The target is a WH1 domain-containing protein from Bursaphelenchus.

Target sequence: MIGAAQWPQHQGTIQAFAPNPRMNYQDSRRKVRPANSGSKLLTRPENELMFDVLGVDRVSLSAGVIQLLKSVRGQWQHQHVGVVSLIKDYQRKLYVLTLFDIYNGNQMWEQVLYRGFKAKTYQQCPKFLTFESDDSVYGLNFSDEEEAHEFKAHLEKRYEQEQKNSKCWLVM

Starting binder: MKKSSKSSVAVRIYRALKDSILDLIESIIKSKKNKGKGDEEEIIFIKQLLLNAAKTLNRELEELEEQ

Folding the sequences together gives this model.
Amino acid sequence: MIGAAQWPQHQGTIQAFAPNPRMNYQDSRRKVRPANSGSKLLTRPENELMFDVLGVDRVSLSAGVIQLLKSVRGQWQHQHVGVVSLIKDYQRKLYVLTLFDIYNGNQMWEQVLYRGFKAKTYQQCPKFLTFESDDSVYGLNFSDEEEAHEFKAHLEKRYEQEQKNSKCWLVM
Amino acid sequence: MKKSSKSSVAVRIYRALKDSILDLIESIIKSKKNKGKGDEEEIIFIKQLLLNAAKTLNRELEELEEQ
């Protein structure tokens, strides 16, 4: 049962600047972390249910309400409806796509972003993207175009960052 | 936990997804009208997506609204 005390108001607020550059002014056990992102199709309490499940070791970087589809024998098969989130998992030290149940916030499905993970986008379907998993292709059918766009942008950012690290030549 | 509360958020979400599918159908119709804009394989793939996804979402939405 969800009550008013479910508002997580104290997520990661870390000041990175120090007045004295010679001292490690940030005497904190915490790193600066982004605030959790939710879906605008959910109310604030509904989003905070998901954020509570994440705990302190996971951050939602981008989220949206989707229909999850799986390619089976050349046809798209419905799997779930829920809130997909791009999670930065500080405990496992990886990024993962996680699908949360809209009723209770429990995880229903996940896809670890393996090395070389790249989502495919479609000009004619701005709310849809696909990616390859172990032996299948999955599709994310977003309810909102802005959320789809932001999600795609975050995935592209991760892919580009991975490519830079793999082909690193530092510009000094 | 009340059934009506779960139905309310579910109906809102499924309607949003159904509206999303309808927008995709309109996009496909517009693309066909402009022949040669899209990849033939991509259009067939998207059409298959729309048919399967829309059928499932509409069925589930109807079941939720009957509650």

All structures and binding effects described here were computed, and none were measured.

The first variant made the binder replacements Arg12→Asp/Asp23→Glu/Leu24→Glu. Arg12 had formed a salt bridge with the target's Glu46 and a hydrogen bond to its Leu41 backbone, while Asp23 paired with target Lys127 and Leu24 touched target Cys125. The modelled interaction got weaker, leaving the starting design as the baseline. No reliable binding position emerged, possibly because an acid at position 12 would repel Glu46.

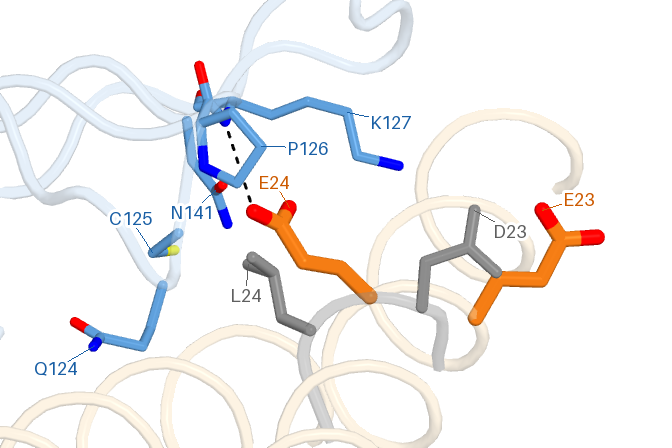
Leu24→Glu and Asp23→Glu near target Cys125 and Lys127, with old side chains gray, new ones orange and target residues blue. Only one of the repeated predictions is pictured each time, with dashes for its possible hydrogen bonds; the text goes by what most predictions agree on, which may be fewer bonds.

Met1→Arg changed a binder loop residue that had no lasting target contact. The calculation was essentially indifferent, and the baseline stayed. Arginine found no steady partner either, although the binder's Ala53 backbone gained a hydrogen bond to target Gln67.

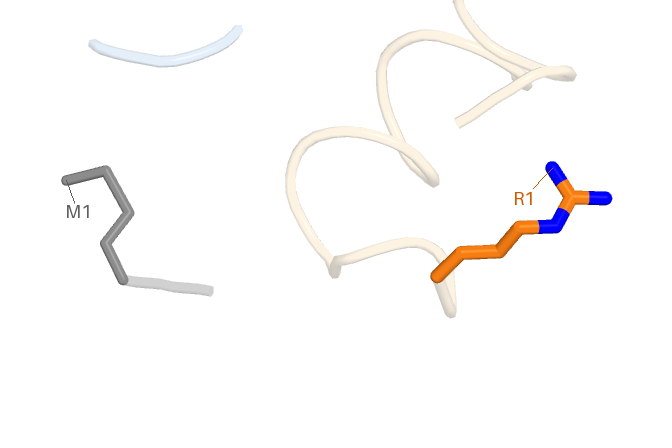
Met1→Arg, with the old binder overlaid on the new pose and no target residue close enough to draw.

Next came Leu17→Asn/Ser20→Gly/Gln48→Asp. Leu17 had nestled among target Val65, Ile66, Gln67, Val81 and Ser143, Ser20 had hydrogen-bonded to the target's Phe142 backbone, and Gln48 had touched target Gln75. The calculation disfavored this variant and could not place it reliably. Lost packing or a flexible glycine in the first helix may have contributed.

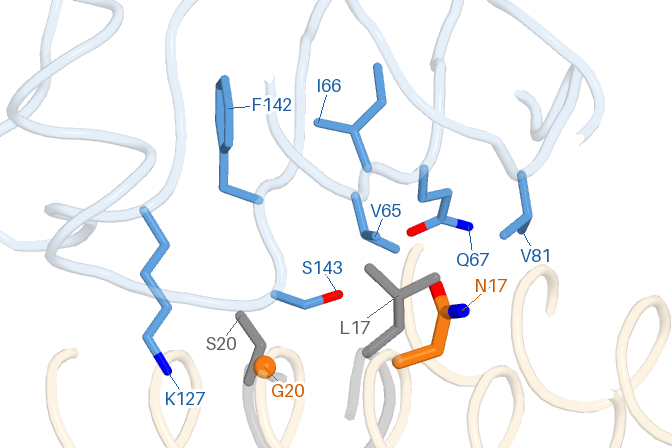
Leu17→Asn and Ser20→Gly near target Val65, Gln67, Val81, Phe142 and Ser143.

Tyr14→Glu replaced a first-helix ring that rested against target Val81. The modelled interaction weakened. With no trustworthy pose to inspect, the likely explanation was that a carboxylate made a poor neighbor for nonpolar valine.

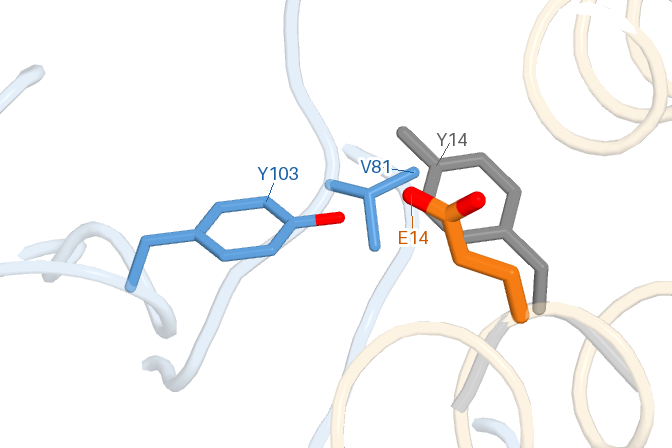
Tyr14→Glu beside target Val81 and Tyr103.

Arg12→Glu/Gly38→Ala/Gln48→Phe altered the partners of target Glu46 and Gln75, plus a second-helix glycine without steady contacts. It was disfavored by the calculation, and its placement was uncertain. Charge reversal opposite Glu46 was a plausible cause, though not an isolated one.

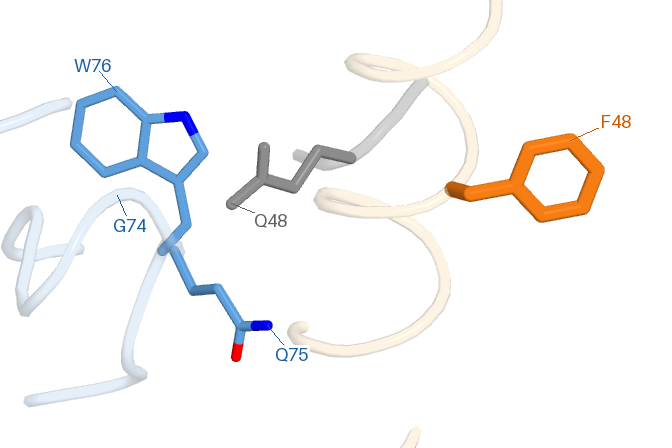
Gln48→Phe overlaid on the earlier pose, near target Gly74, Gln75 and Trp76.

In Arg12→Val/Lys37→Asn/Asn52→Asp, the salt-bridging arginine changed along with Lys37, which grazed target Gln124, and Asn52, which hydrogen-bonded to the target's Trp76 backbone. The result was a weaker modelled interaction with no settled pose. Valine cannot form a salt bridge and aspartate lacks asparagine's side-chain hydrogen-bond donor, so either loss could have mattered.

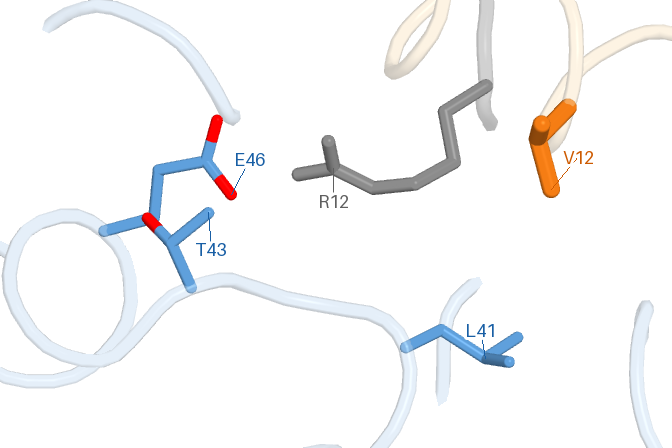
Arg12→Val near target Leu41, Thr43 and Glu46.

Ile21→Phe/Glu42→Gln/Leu57→Val spanned both helices. Ile21 had brushed target Asn141, Glu42 had skimmed target Tyr122 and Gln124, and Leu57 had leaned on target Gln67. The calculation disfavored the combination. It gave no dependable pose, and the old contacts did not single out a cause.

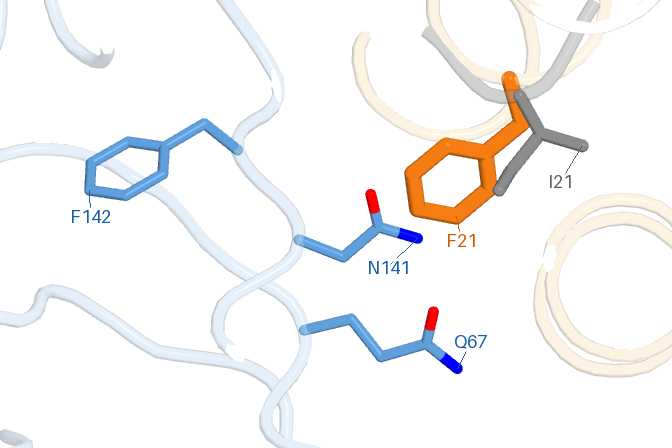
Ile21→Phe near target Gln67, Asn141 and Phe142.

Ile13→Leu/Gln48→Asp/Ala53→Gly followed. Ile13 had sat against the target's hydrophobic Leu42, Val65 and Ile102, Gln48 against its Gln75, and Ala53 lightly against its Gln67, Leu69 and Asn141. The modelled interaction got stronger, and this variant became the baseline.

Leu13 kept the hydrophobic contacts and also reached target Leu41, the Gly53 backbone hydrogen-bonded to Gln67, and Asp48 had no steady partner. Target Lys127 traded its salt bridge with binder Asp23 for a hydrogen bond with Ser20. Leucine's shape or the closer approach allowed by glycine may have helped.

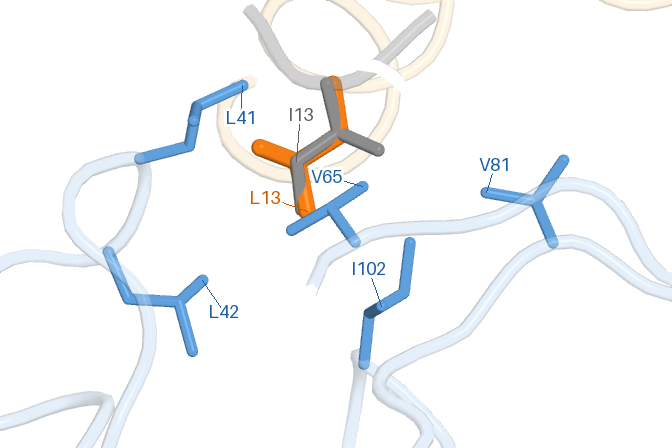
Ile13→Leu among target Leu41, Leu42, Val65, Val81 and Ile102.

Arg12→Lys kept the positive charge at the position paired with target Glu46. The modelled interaction became far weaker, with no reliable pose. Charge alone was evidently insufficient, which suggested a need for arginine's longer reach or its broad, hydrogen-bonding guanidinium group.

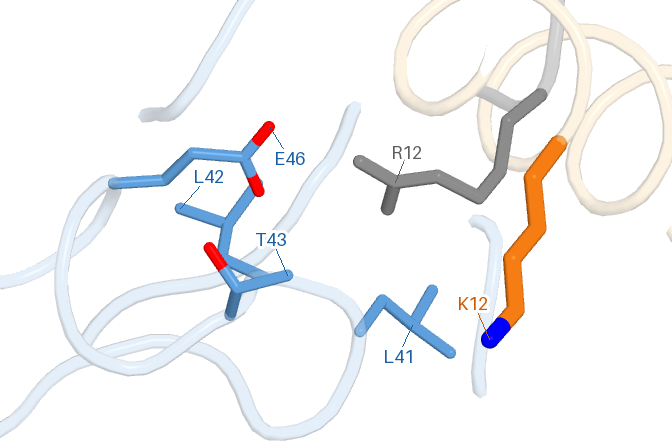
Arg12→Lys near target Leu41 and Glu46.

Arg12→Gln/Leu13→Ile/Leu50→Val changed the partner of target Glu46, restored isoleucine at the hydrophobic patch, and shortened a residue that grazed target Cys125 and Asn141. The calculation strongly disfavored it. The binder could not be placed with confidence, and losing arginine might alone have accounted for that.

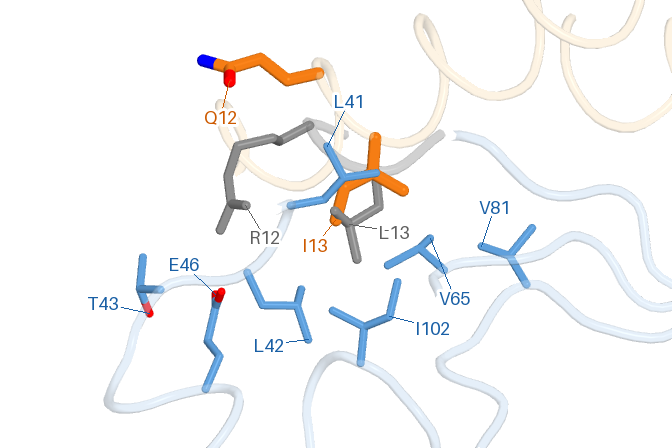
Leu13→Ile and Arg12→Gln near target Leu41, Glu46, Val65 and Ile102.

Leu13→Asn/Ser20→Thr/Leu57→Phe involved the leucine on that patch, the serine bonded to target Lys127 and Phe142, and the leucine against target Gln67. A much weaker modelled interaction resulted, without a clear pose. A polar amide among hydrophobic side chains was one likely cost, and added bulk at the other sites was another possibility.

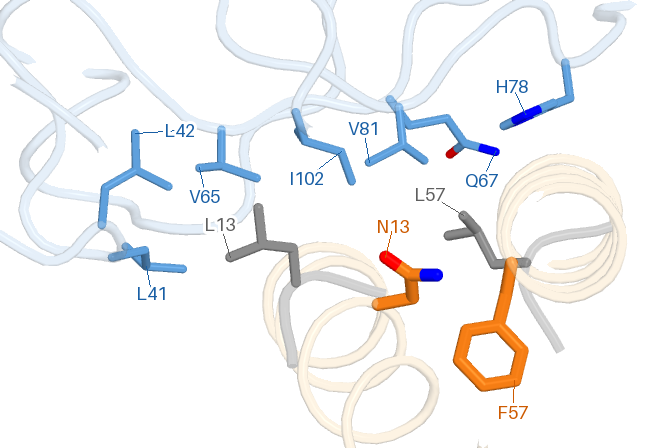
Leu13→Asn and Leu57→Phe overlaid on the earlier pose, near target Leu42, Val65, Gln67 and His78.

Arg12→His/Tyr14→Val/Leu24→Asp replaced residues touching target Glu46, Val81 and Lys127, respectively. This variant was heavily disfavored by the calculation, and its position stayed unresolved. Histidine, shorter and mostly neutral, probably could not stand in for arginine, though the other replacements may also have hurt.

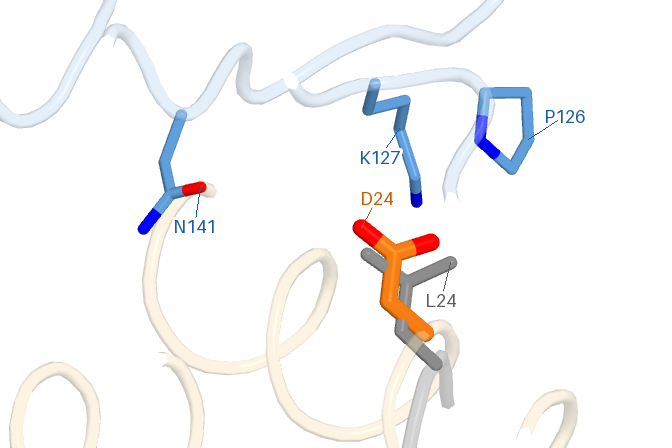
Leu24→Asp near target Pro126, Lys127 and Asn141.

Leu57→Asn put a polar side chain where the second helix had rested on target Gln67. The calculation favored it, making it the new baseline. Asn57 had no steady target contact, but the binder shifted. Leu13 left target Leu41 and Leu42 and gained Val81, Ala10 left target Tyr103, Ile21 met Gln67, and the Ser20 backbone bonded to target Asn141. The benefit may therefore have come from repositioning.

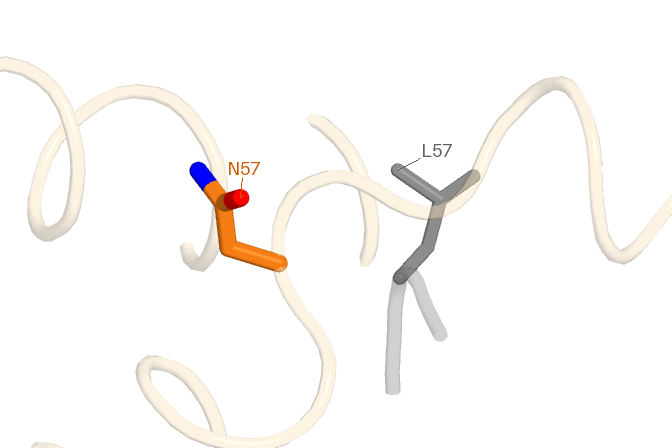
Leu57→Asn, with the old binder overlaid on the new pose and no target residue close enough to draw.

Ala16→Leu/Gly53→Ala/Ala54→Leu enlarged small residues with only glancing contacts: Ala16 with target Leu41 and Ser143, Gly53 with target His78, and Ala54 with target Gln67, His78 and Val81. The modelled interaction weakened sharply. No convincing pose remained, perhaps because the extra bulk held the helices off the surface.

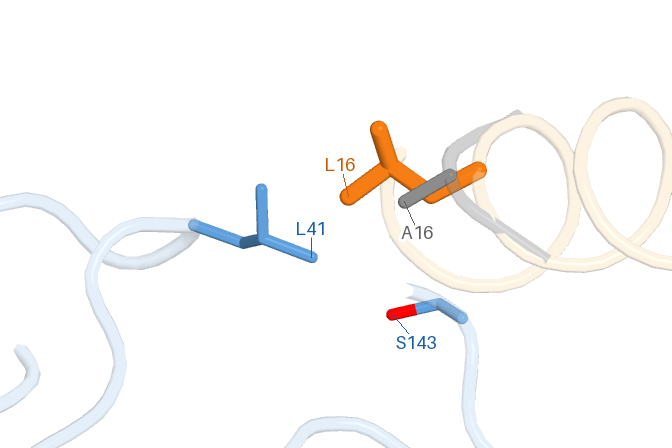
Ala16→Leu near target Leu41 and Ser143.

Tyr14→His/Leu24→Ser/Ile46→Leu came next. In the baseline, Tyr14 and Ile46 lacked steady contacts, while Leu24 lay against target Phe128 and Asn141. The modelled interaction grew far stronger, and all three replacements were carried forward.

The pose shifted again, bringing His14 against target Val81 and Leu46 against target Tyr122, Cys125 and Phe128, while Ser24 only skimmed Cys125 and Lys127. A smaller residue at position 24 may have let Leu46 settle onto that largely aromatic patch, but no variant separated their contributions.

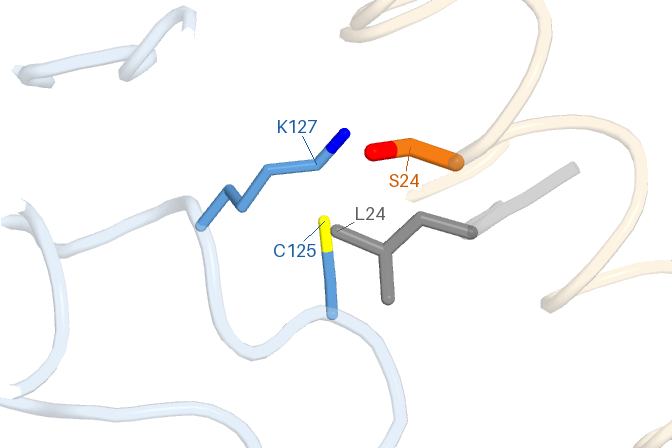
Leu24→Ser near target Cys125 and Lys127, with the old binder overlaid on the new pose.

Asp39→Gln/Phe45→Ile/Gly53→Gln reworked the second helix. Asp39 had grazed target Gln124, Phe45 had rested against target Trp76 and Tyr122, and the Gly53 backbone had bonded to target Gln67. The calculation disfavored this by a wide margin. Gln39 still grazed Gln124, Ile45 had no steady contact, and Gln53 touched target Leu69 and hydrogen-bonded to Asn141. The new contacts apparently could not offset the lost aromatic packing and backbone bond.

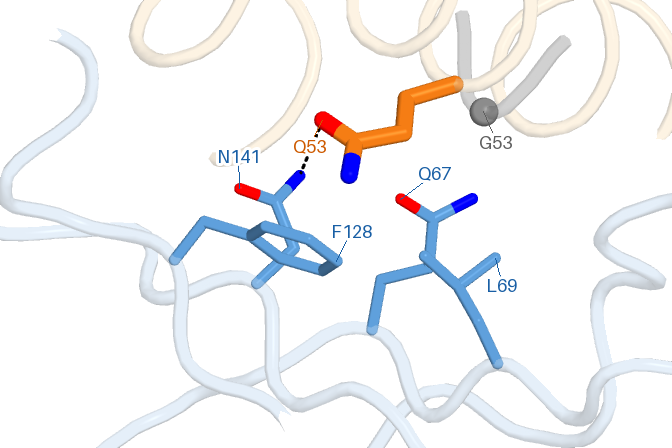
Gly53→Gln near target Gln67, Leu69, Phe128 and Asn141.

Ser8→Ala/Leu17→Asn/Leu49→Ala changed a serine without steady contacts and two packed leucines. Leu17 had touched target Ile66, Gln67, Val81 and Ser143, and Leu49 target Leu69, Trp76 and Phe128. The modelled interaction was about unchanged, so the baseline stood. Asn17 hydrogen-bonded to the target's Ser143 and Asn141 backbone, and Ala49 still reached Trp76 and Phe128. Polar bonds may have compensated for lost packing in this setting, although the earlier combination containing Asn17 had been disfavored.

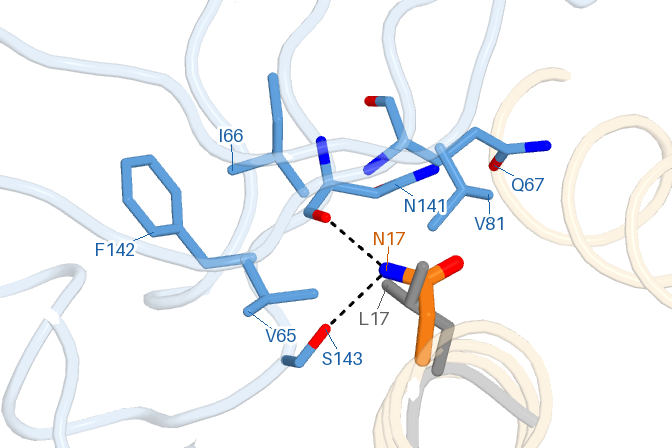
Leu17→Asn near target Gln67, Asn141 and Ser143.

The best design overall carried Ile13→Leu/Tyr14→His/Leu24→Ser/Ile46→Leu/Gln48→Asp/Ala53→Gly/Leu57→Asn. Its modelled interaction was far stronger than the starting design's, and its interface was predicted with confidence.

Final binder: MKKSSKSSVAVRLHRALKDSILDSIESIIKSKKNKGKGDEEEIIFLKDLLLNGAKTNNRELEELEEQ

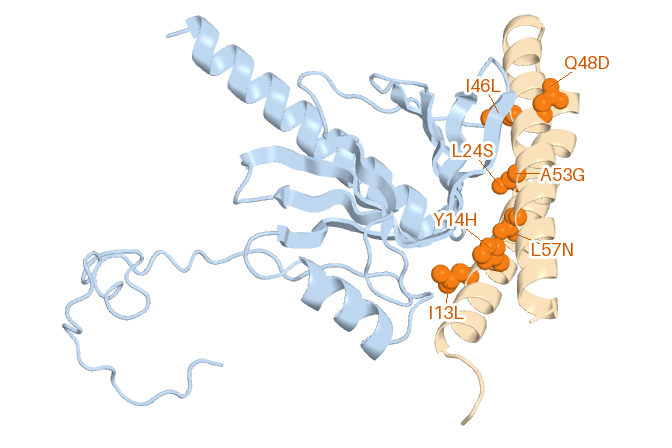
The final complex, with the target pale blue, the binder pale orange and side chains that differ from the start as orange spheres.

On the binder's first helix, the predictions favored arginine at position 12, bridging to target Glu46 and bonding to the Leu41 backbone. Every variant that replaced it was disfavored, even with lysine alone. The favored design also placed hydrophobic Leu13 against target Val65 and a ring at position 14 against target Val81, while Ser20 and Asp23 made polar contacts with target Lys127. Position 17 accommodated leucine or, in one combination, a hydrogen-bonding asparagine.

On the second helix, the predictions favored aromatic Phe45 and aliphatic Leu46 across the target's Trp76, Tyr122 and Phe128, with a nonpolar residue at 49 and Asn52 bonded to the Trp76 backbone. Glycine suited position 53 beside target Gln67, and asparagine was preferred to leucine at 57. The clearest things to avoid were losing Arg12 and putting glutamate at 14. Acids at 24, a polar residue at 13 and extra bulk at 16, 53 or 54 also looked unfavorable, though each was tried only alongside other replacements.